User: A lone valine sits among glutamines and glutamates at this helical site on the intimin-binding domain of Escherichia coli Tir. How does my minibinder meet it?

Target: TTTDPDQAANAAESATKDQLTQEAFKNPENQKVNIDANGNAIPSGELKDDIVEQIAQQAKGAGEVARQQAVESNAQA

Starting binder: SSSDDRESLRLLAQANQALIAAQRSKDKKSKEKALREARKAVDELERRGPPESFRVFFEILKRNIARLS

Structure prediction before any mutation:
């Protein structure tokens, strides 16, 4: 079976990013904070910058592994 | 060798999958178990020598495992 390496990379990157982003939102400590009318810190609905960067780095790497796996699989066909 | 390259890619994927499991774990024991699996894959990659084209990703995996440990 021939696999498009770009499609494989994009799929793996997107899946990893989606899984980790979904999981990150479950912990309010991963979100930037807003201050409500009573002075309380509440989650903003936006992830902290270092969490976003960590997710992006890991997802990109997963995509590149999938790309190379597809390249090598196609070379064997 | 192409079989060595395939095994290195498998280990990278395995380490990443275990790290994701650790990152998603809700309790300490499940997280520690997943981290041990991720570390095992990373240690094997270290012994084999990770492919140079994946050195940056390999270092990212090691760093993220350490941050959760």
């Amino acid at each position: 079976t021939t696999t498009d390496p770009d499609q494989a990379a994009n799929a793996a990157e997107s899946a990893t990013k989606d899984q980790l982003t979904q999981e990150a939102f479950k912990n309010p400590e991963n979100q930037k904070v807003n201050i409500d009318a009573n002075g309380n810190a509440i989650p903003s609905g936006e992830l902290k910058d270092d969490i976003v960067e960590q997710i992006a780095q890991q997802a990109k790497g997963a995509g590149e592994v999938a790309r190379q796996q597809a390249v090598e699989s196609n070379a064997q066909a | 060798s192409s079989s060595d390259d395939r095994e290195s890619l498998r280990l990278l994927a395995q380490a990443n999958q275990a790290l994701i499991a650790a990152q998603r774990s809700k309790d300490k024991k499940s997280k520690e178990k997943a981290l041990r699996e991720a570390r095992k894959a990373v240690d094997e990659l270290e012994r084999r020598g990770p492919p140079e084209s994946f050195r940056v990703f390999f270092e990212i995996l090691k760093r993220n495992i350490a941050r959760l440990s």

Advisor: Binder Leu9 and Leu12 in helix 1, Phe54 in a loop and Phe57 in helix 3 surround that valine, Tir Val65. All structures and binding effects here are computed, not measured.

User: What does L9K/F57Y do?

Advisor: Predicted affinity falls sharply, and the mutant has no reliable pose. In the parent, binder Leu9 lies against Tir Val65, Gln68 and Gln69, and Phe57 against Tir Gln58, Gly61 and Val65. A charge beside the valine may be costly, but the substitutions cannot be separated here.

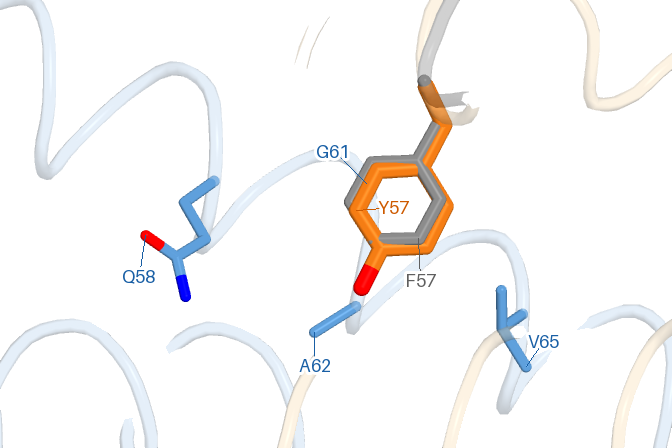
F57Y overlaid on the parent's pose near Tir Gln58, Gly61, Ala62 and Val65, with the old side chain gray, the new orange and target residues blue. Each close-up shows one of several predicted models, with close polar atoms joined by dashes; only those that persist from model to model count as bonds in the text.

User: And S2K/R67F?

Advisor: It underperforms badly in silico, with no dependable placement. Binder Ser2 only grazes Tir Glu72, while Arg67 donates a hydrogen bond to Tir Gln54, something phenylalanine cannot do. That loss may contribute.

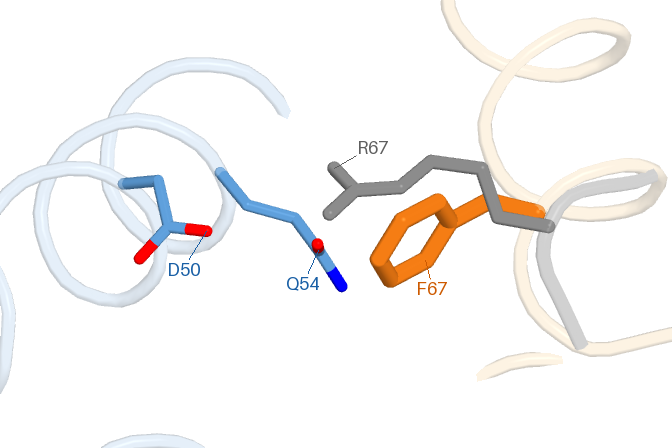
R67F overlaid on the parent's pose near Tir Asp50 and Gln54.

User: What about F57Y/I60F?

Advisor: Computed binding goes up greatly, making this the parent. Binder Tyr57 keeps the phenylalanine's contacts and adds a hydrogen bond to the backbone of Tir Ala62. Binder Phe60 covers Tir Gln57 and Gln58, where isoleucine reached only Gln57, and binder Asn64 gains a hydrogen bond to Tir Gln54. Either substitution could be responsible. Tyrosine's earlier poor showing may reflect Lys9 or the absence of Phe60.

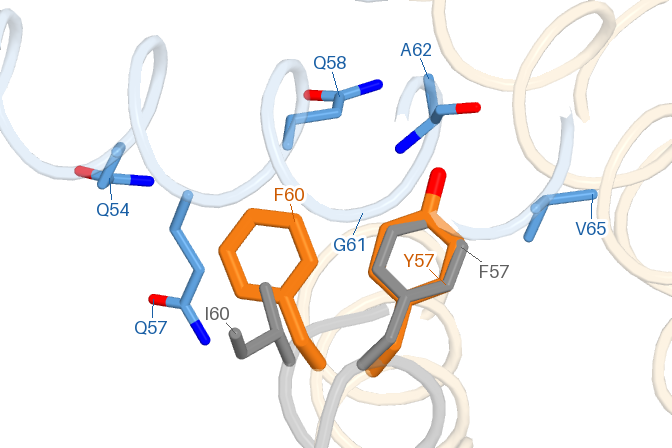
F57Y/I60F with Tir Gln54, Gln57, Gln58, Gly61, Ala62 and Val65.

User: How does L12Y/F54W fare?

Advisor: It is predicted to destabilize the complex severely, leaving the pose uncertain. Binder Leu12 touches Tir Val65, and Phe54 rests on Tir Glu64, Val65 and Gln68. Both replacements are bulkier and might crowd the valine.

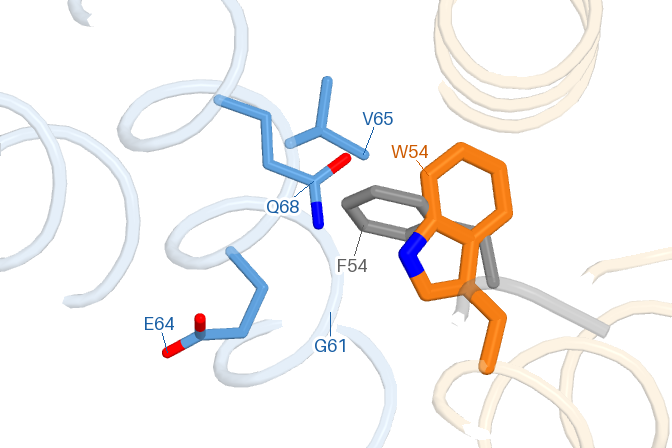
F54W beside Tir Gly61, Glu64, Val65 and Gln68.

User: L9I/A13M?

Advisor: This is expected to hurt greatly, and no trustworthy pose emerges. Isoleucine branches nearer the backbone than binder Leu9, and methionine needs more room than Ala13, which skims Tir Val65 and Gln69. Either could disturb the fit.

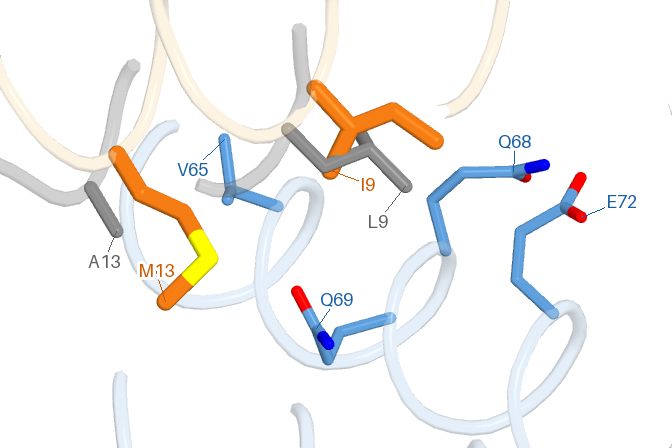
L9I/A13M near Tir Val65, Gln68, Gln69 and Glu72.

User: Suppose I make A13N/F60Q.

Advisor: Computed binding drops steeply, without a convincing pose. Glutamine removes the binder ring lying over Tir Gln57 and Gln58, while asparagine, a poorer helix former than alanine, brings a polar group near Tir Val65. Both are plausible costs.

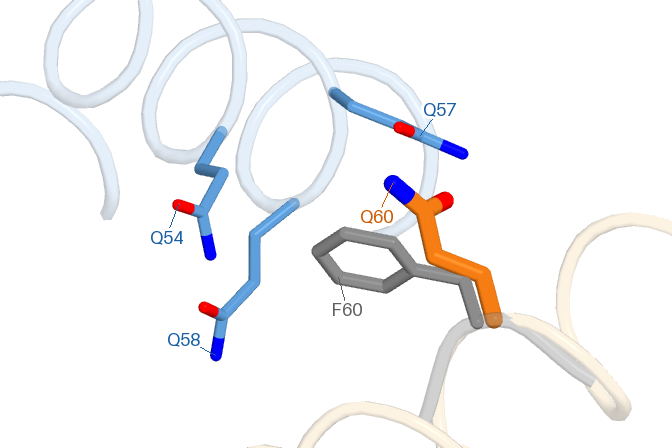
F60Q overlaid on the parent's pose near Tir Gln54, Gln57 and Gln58.

User: What happens with D5K/L9I?

Advisor: Predicted affinity falls a long way, and the binder's placement is unclear. Lysine should relieve the repulsion between binder Asp5 and Tir Glu72, so charge does not explain this. Losing Leu9 beside Tir Val65 might, though it is not isolated.

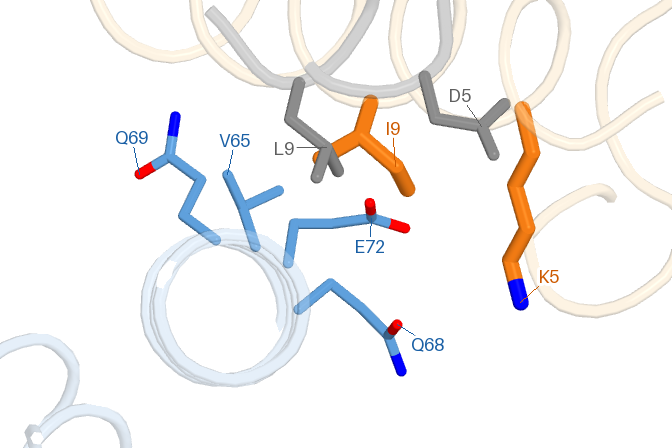
D5K/L9I near Tir Val65, Gln68, Gln69 and Glu72.

User: And D5N/L19K?

Advisor: The mutant heavily underperforms in silico and lacks a credible pose. Asparagine removes the binder's negative charge near Tir Glu72, and Leu19 only brushes Tir Gln58 in the parent. These contacts offer little explanation.

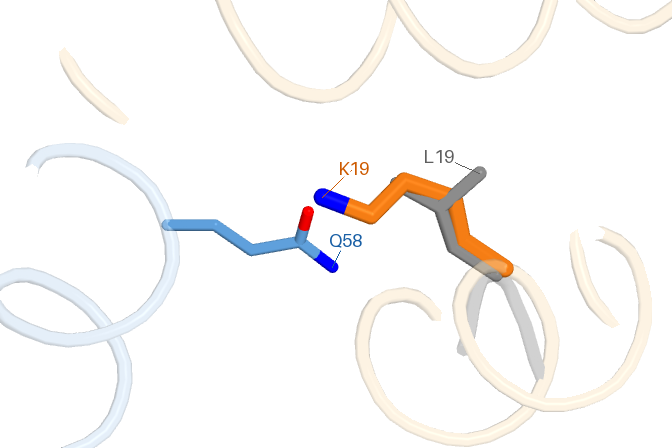
L19K overlaid on the parent's pose near Tir Gln58.

User: What does R6I/L12V give?

Advisor: A large fall in predicted affinity, with no settled pose. Isoleucine cannot reproduce binder Arg6's hydrogen bond to Tir Gln76, and valine may be too short to reach Tir Val65 as Leu12 does.

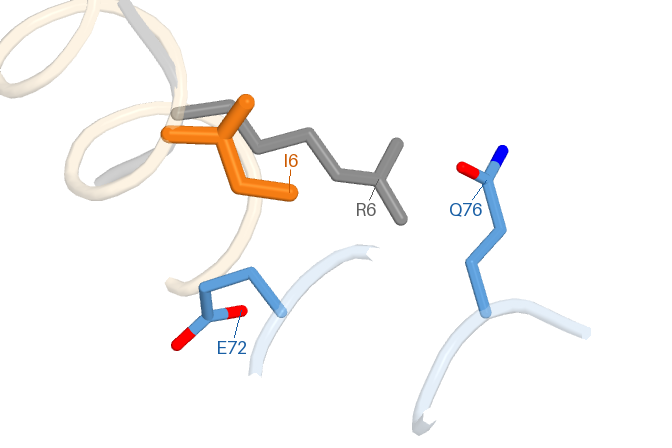
R6I overlaid on the parent's pose near Tir Glu72 and Gln76.

User: How about N64H/R67T?

Advisor: It is expected to hurt. Binder His64 touches Tir Gln54 without the asparagine's hydrogen bond, and Thr67 loses the light contact arginine has there. Weaker polar pairing with that glutamine is a possible cause.

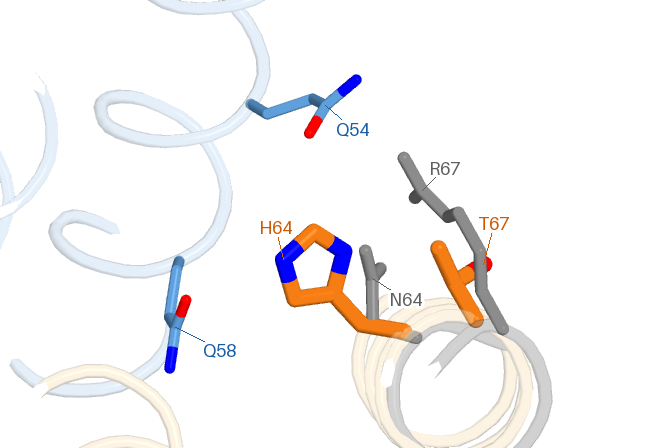
N64H/R67T near Tir Gln54 and Gln58.

User: And D5R/A15L?

Advisor: The pair is predicted to stabilize the complex and becomes the parent. Binder Arg5 replaces aspartate's repulsion with a salt bridge to Tir Glu72 and hydrogen-bonds to Tir Gln68. Leu15, like the alanine, makes no lasting target contact, so arginine is the likelier contributor, though it is not tested alone. Elsewhere, binder Leu61 meets Tir Gln58, while binder Gln23 and Asn64 lose hydrogen bonds to Tir Gln58 and Gln54, respectively.

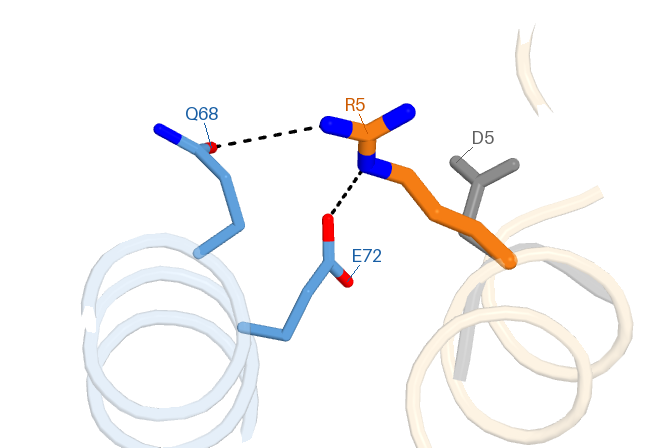
D5R with Tir Gln68 and Glu72.

User: What is the effect of R24T/S53Q?

Advisor: Computed binding holds about level, so the parent stays. Binder Thr24 still touches Tir Glu23 but lacks arginine's salt bridge, while loop residue Gln53 reaches Tir Gln68, which serine does not. Binder Gln23 regains its hydrogen bond, but Leu9, Ile20 and Phe60 lose contact with Tir Val65, Leu20 and Gln54, respectively. Gains and losses may cancel.

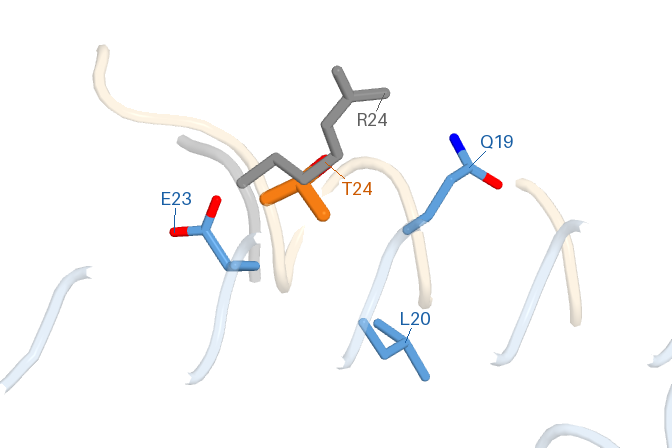
R24T near Tir Gln19, Leu20 and Glu23.

User: S8A/P50V?

Advisor: Predicted affinity is essentially unchanged, and neither substitution is kept. Neither binder position steadily touches Tir before or after. Binder Arg67's hydrogen bond to Tir Gln54 disappears at no evident cost.

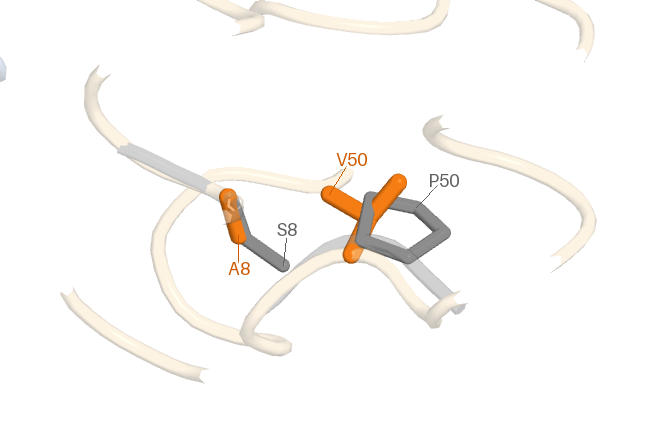
S8A/P50V, with no target residue near enough to draw.

User: What if I combine L9I/R24T?

Advisor: It roughly matches the parent in silico and is not adopted. Binder Ile9 keeps Tir Gln68 and Gln69 but loses Val65, and Thr24 again forgoes the salt bridge. Binder Asn16 trades its hydrogen bond to Tir Gln58 for contact with Tir Ala62, while binder Gln23 bonds to that glutamine. Such rearrangements may compensate, so isoleucine is not always costly.

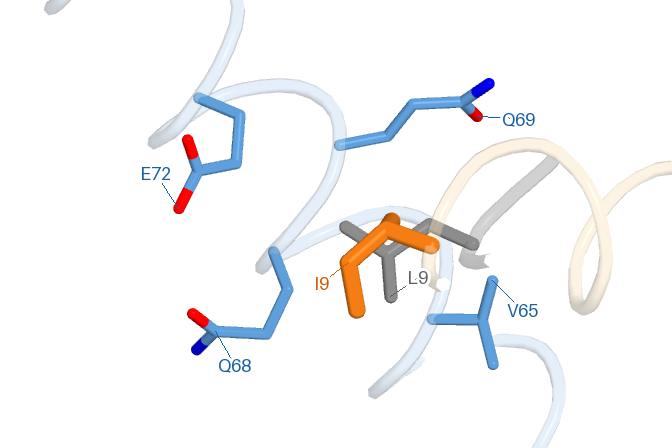
L9I beside Tir Val65, Gln68, Gln69 and Glu72.

User: And L9I/S53Q?

Advisor: Computed binding goes down sharply. Binder Ile9 again misses Tir Val65, and Gln53 only grazes Tir Gln68. The binder also loses Arg5's hydrogen bond to Tir Gln68 and Arg24's salt bridge to Tir Glu23. Each substitution is tolerated alongside R24T, so their effects seem to depend on context.

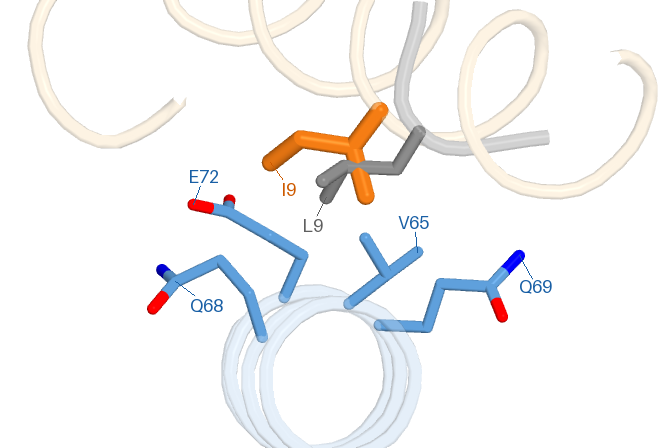
L9I with Tir Val65, Gln68, Gln69 and Glu72.

User: What about R5S/L9I?

Advisor: It is predicted to destabilize the complex considerably. Binder Ser5 hydrogen-bonds to Tir Glu72, but arginine's salt bridge and its bond to Tir Gln68 are gone. Ile9 misses Tir Val65, binder Arg6 shifts from Tir Glu72 to Gln76, and binder Leu61 leaves Tir Gln58. Since L9I can be tolerated, losing Arg5 probably contributes.

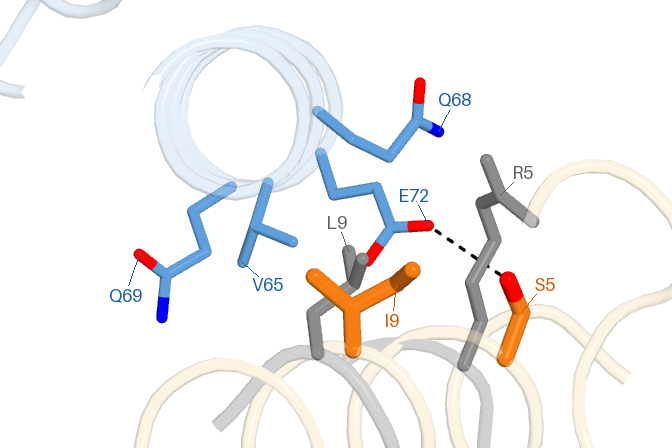
R5S/L9I near Tir Val65, Gln68, Gln69 and Glu72.

User: Which design comes out best?

Advisor: The one carrying D5R/A15L/F57Y/I60F, which far outperforms the start in silico and has a confidently modeled interface.

Final binder: SSSDRRESLRLLAQLNQALIAAQRSKDKKSKEKALREARKAVDELERRGPPESFRVYFEFLKRNIARLS

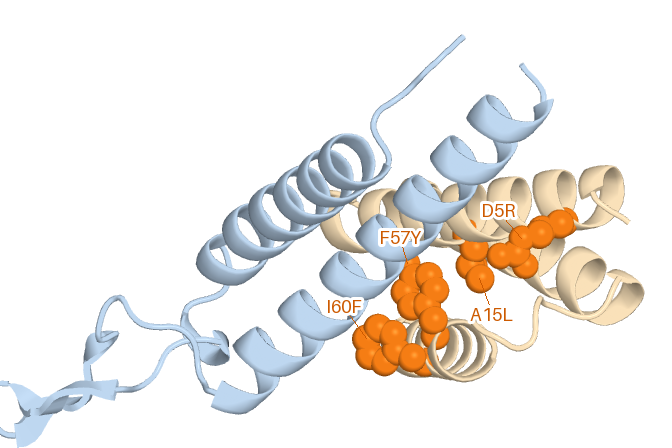
The whole final complex, with Tir pale blue, the binder pale orange and side chains that differ from the start as orange spheres.

User: So what does this target want?

Advisor: The predictions favor nonpolar cover around Tir Val65 from binder Leu9, Leu12 and Phe54, with aromatic rings along the neighboring glutamines: Tyr57, whose hydroxyl can bond to the target backbone, and Phe60. They favor arginine at binder position 5, long enough to engage both Tir Glu72 and Gln68, and hydrogen-bonding partners for Tir Gln58 and Gln54, such as binder Asn16 and Arg67. Binder Ile20 covers Tir Leu20, while the nearby Arg24 salt bridge appears dispensable in some combinations.

Because substitutions come in pairs, the cautions are inferences: avoid an acidic side chain facing Tir Glu72, added charge or bulk around Tir Val65, and loss of the ring at binder position 60. Even isoleucine for binder Leu9 is a risk.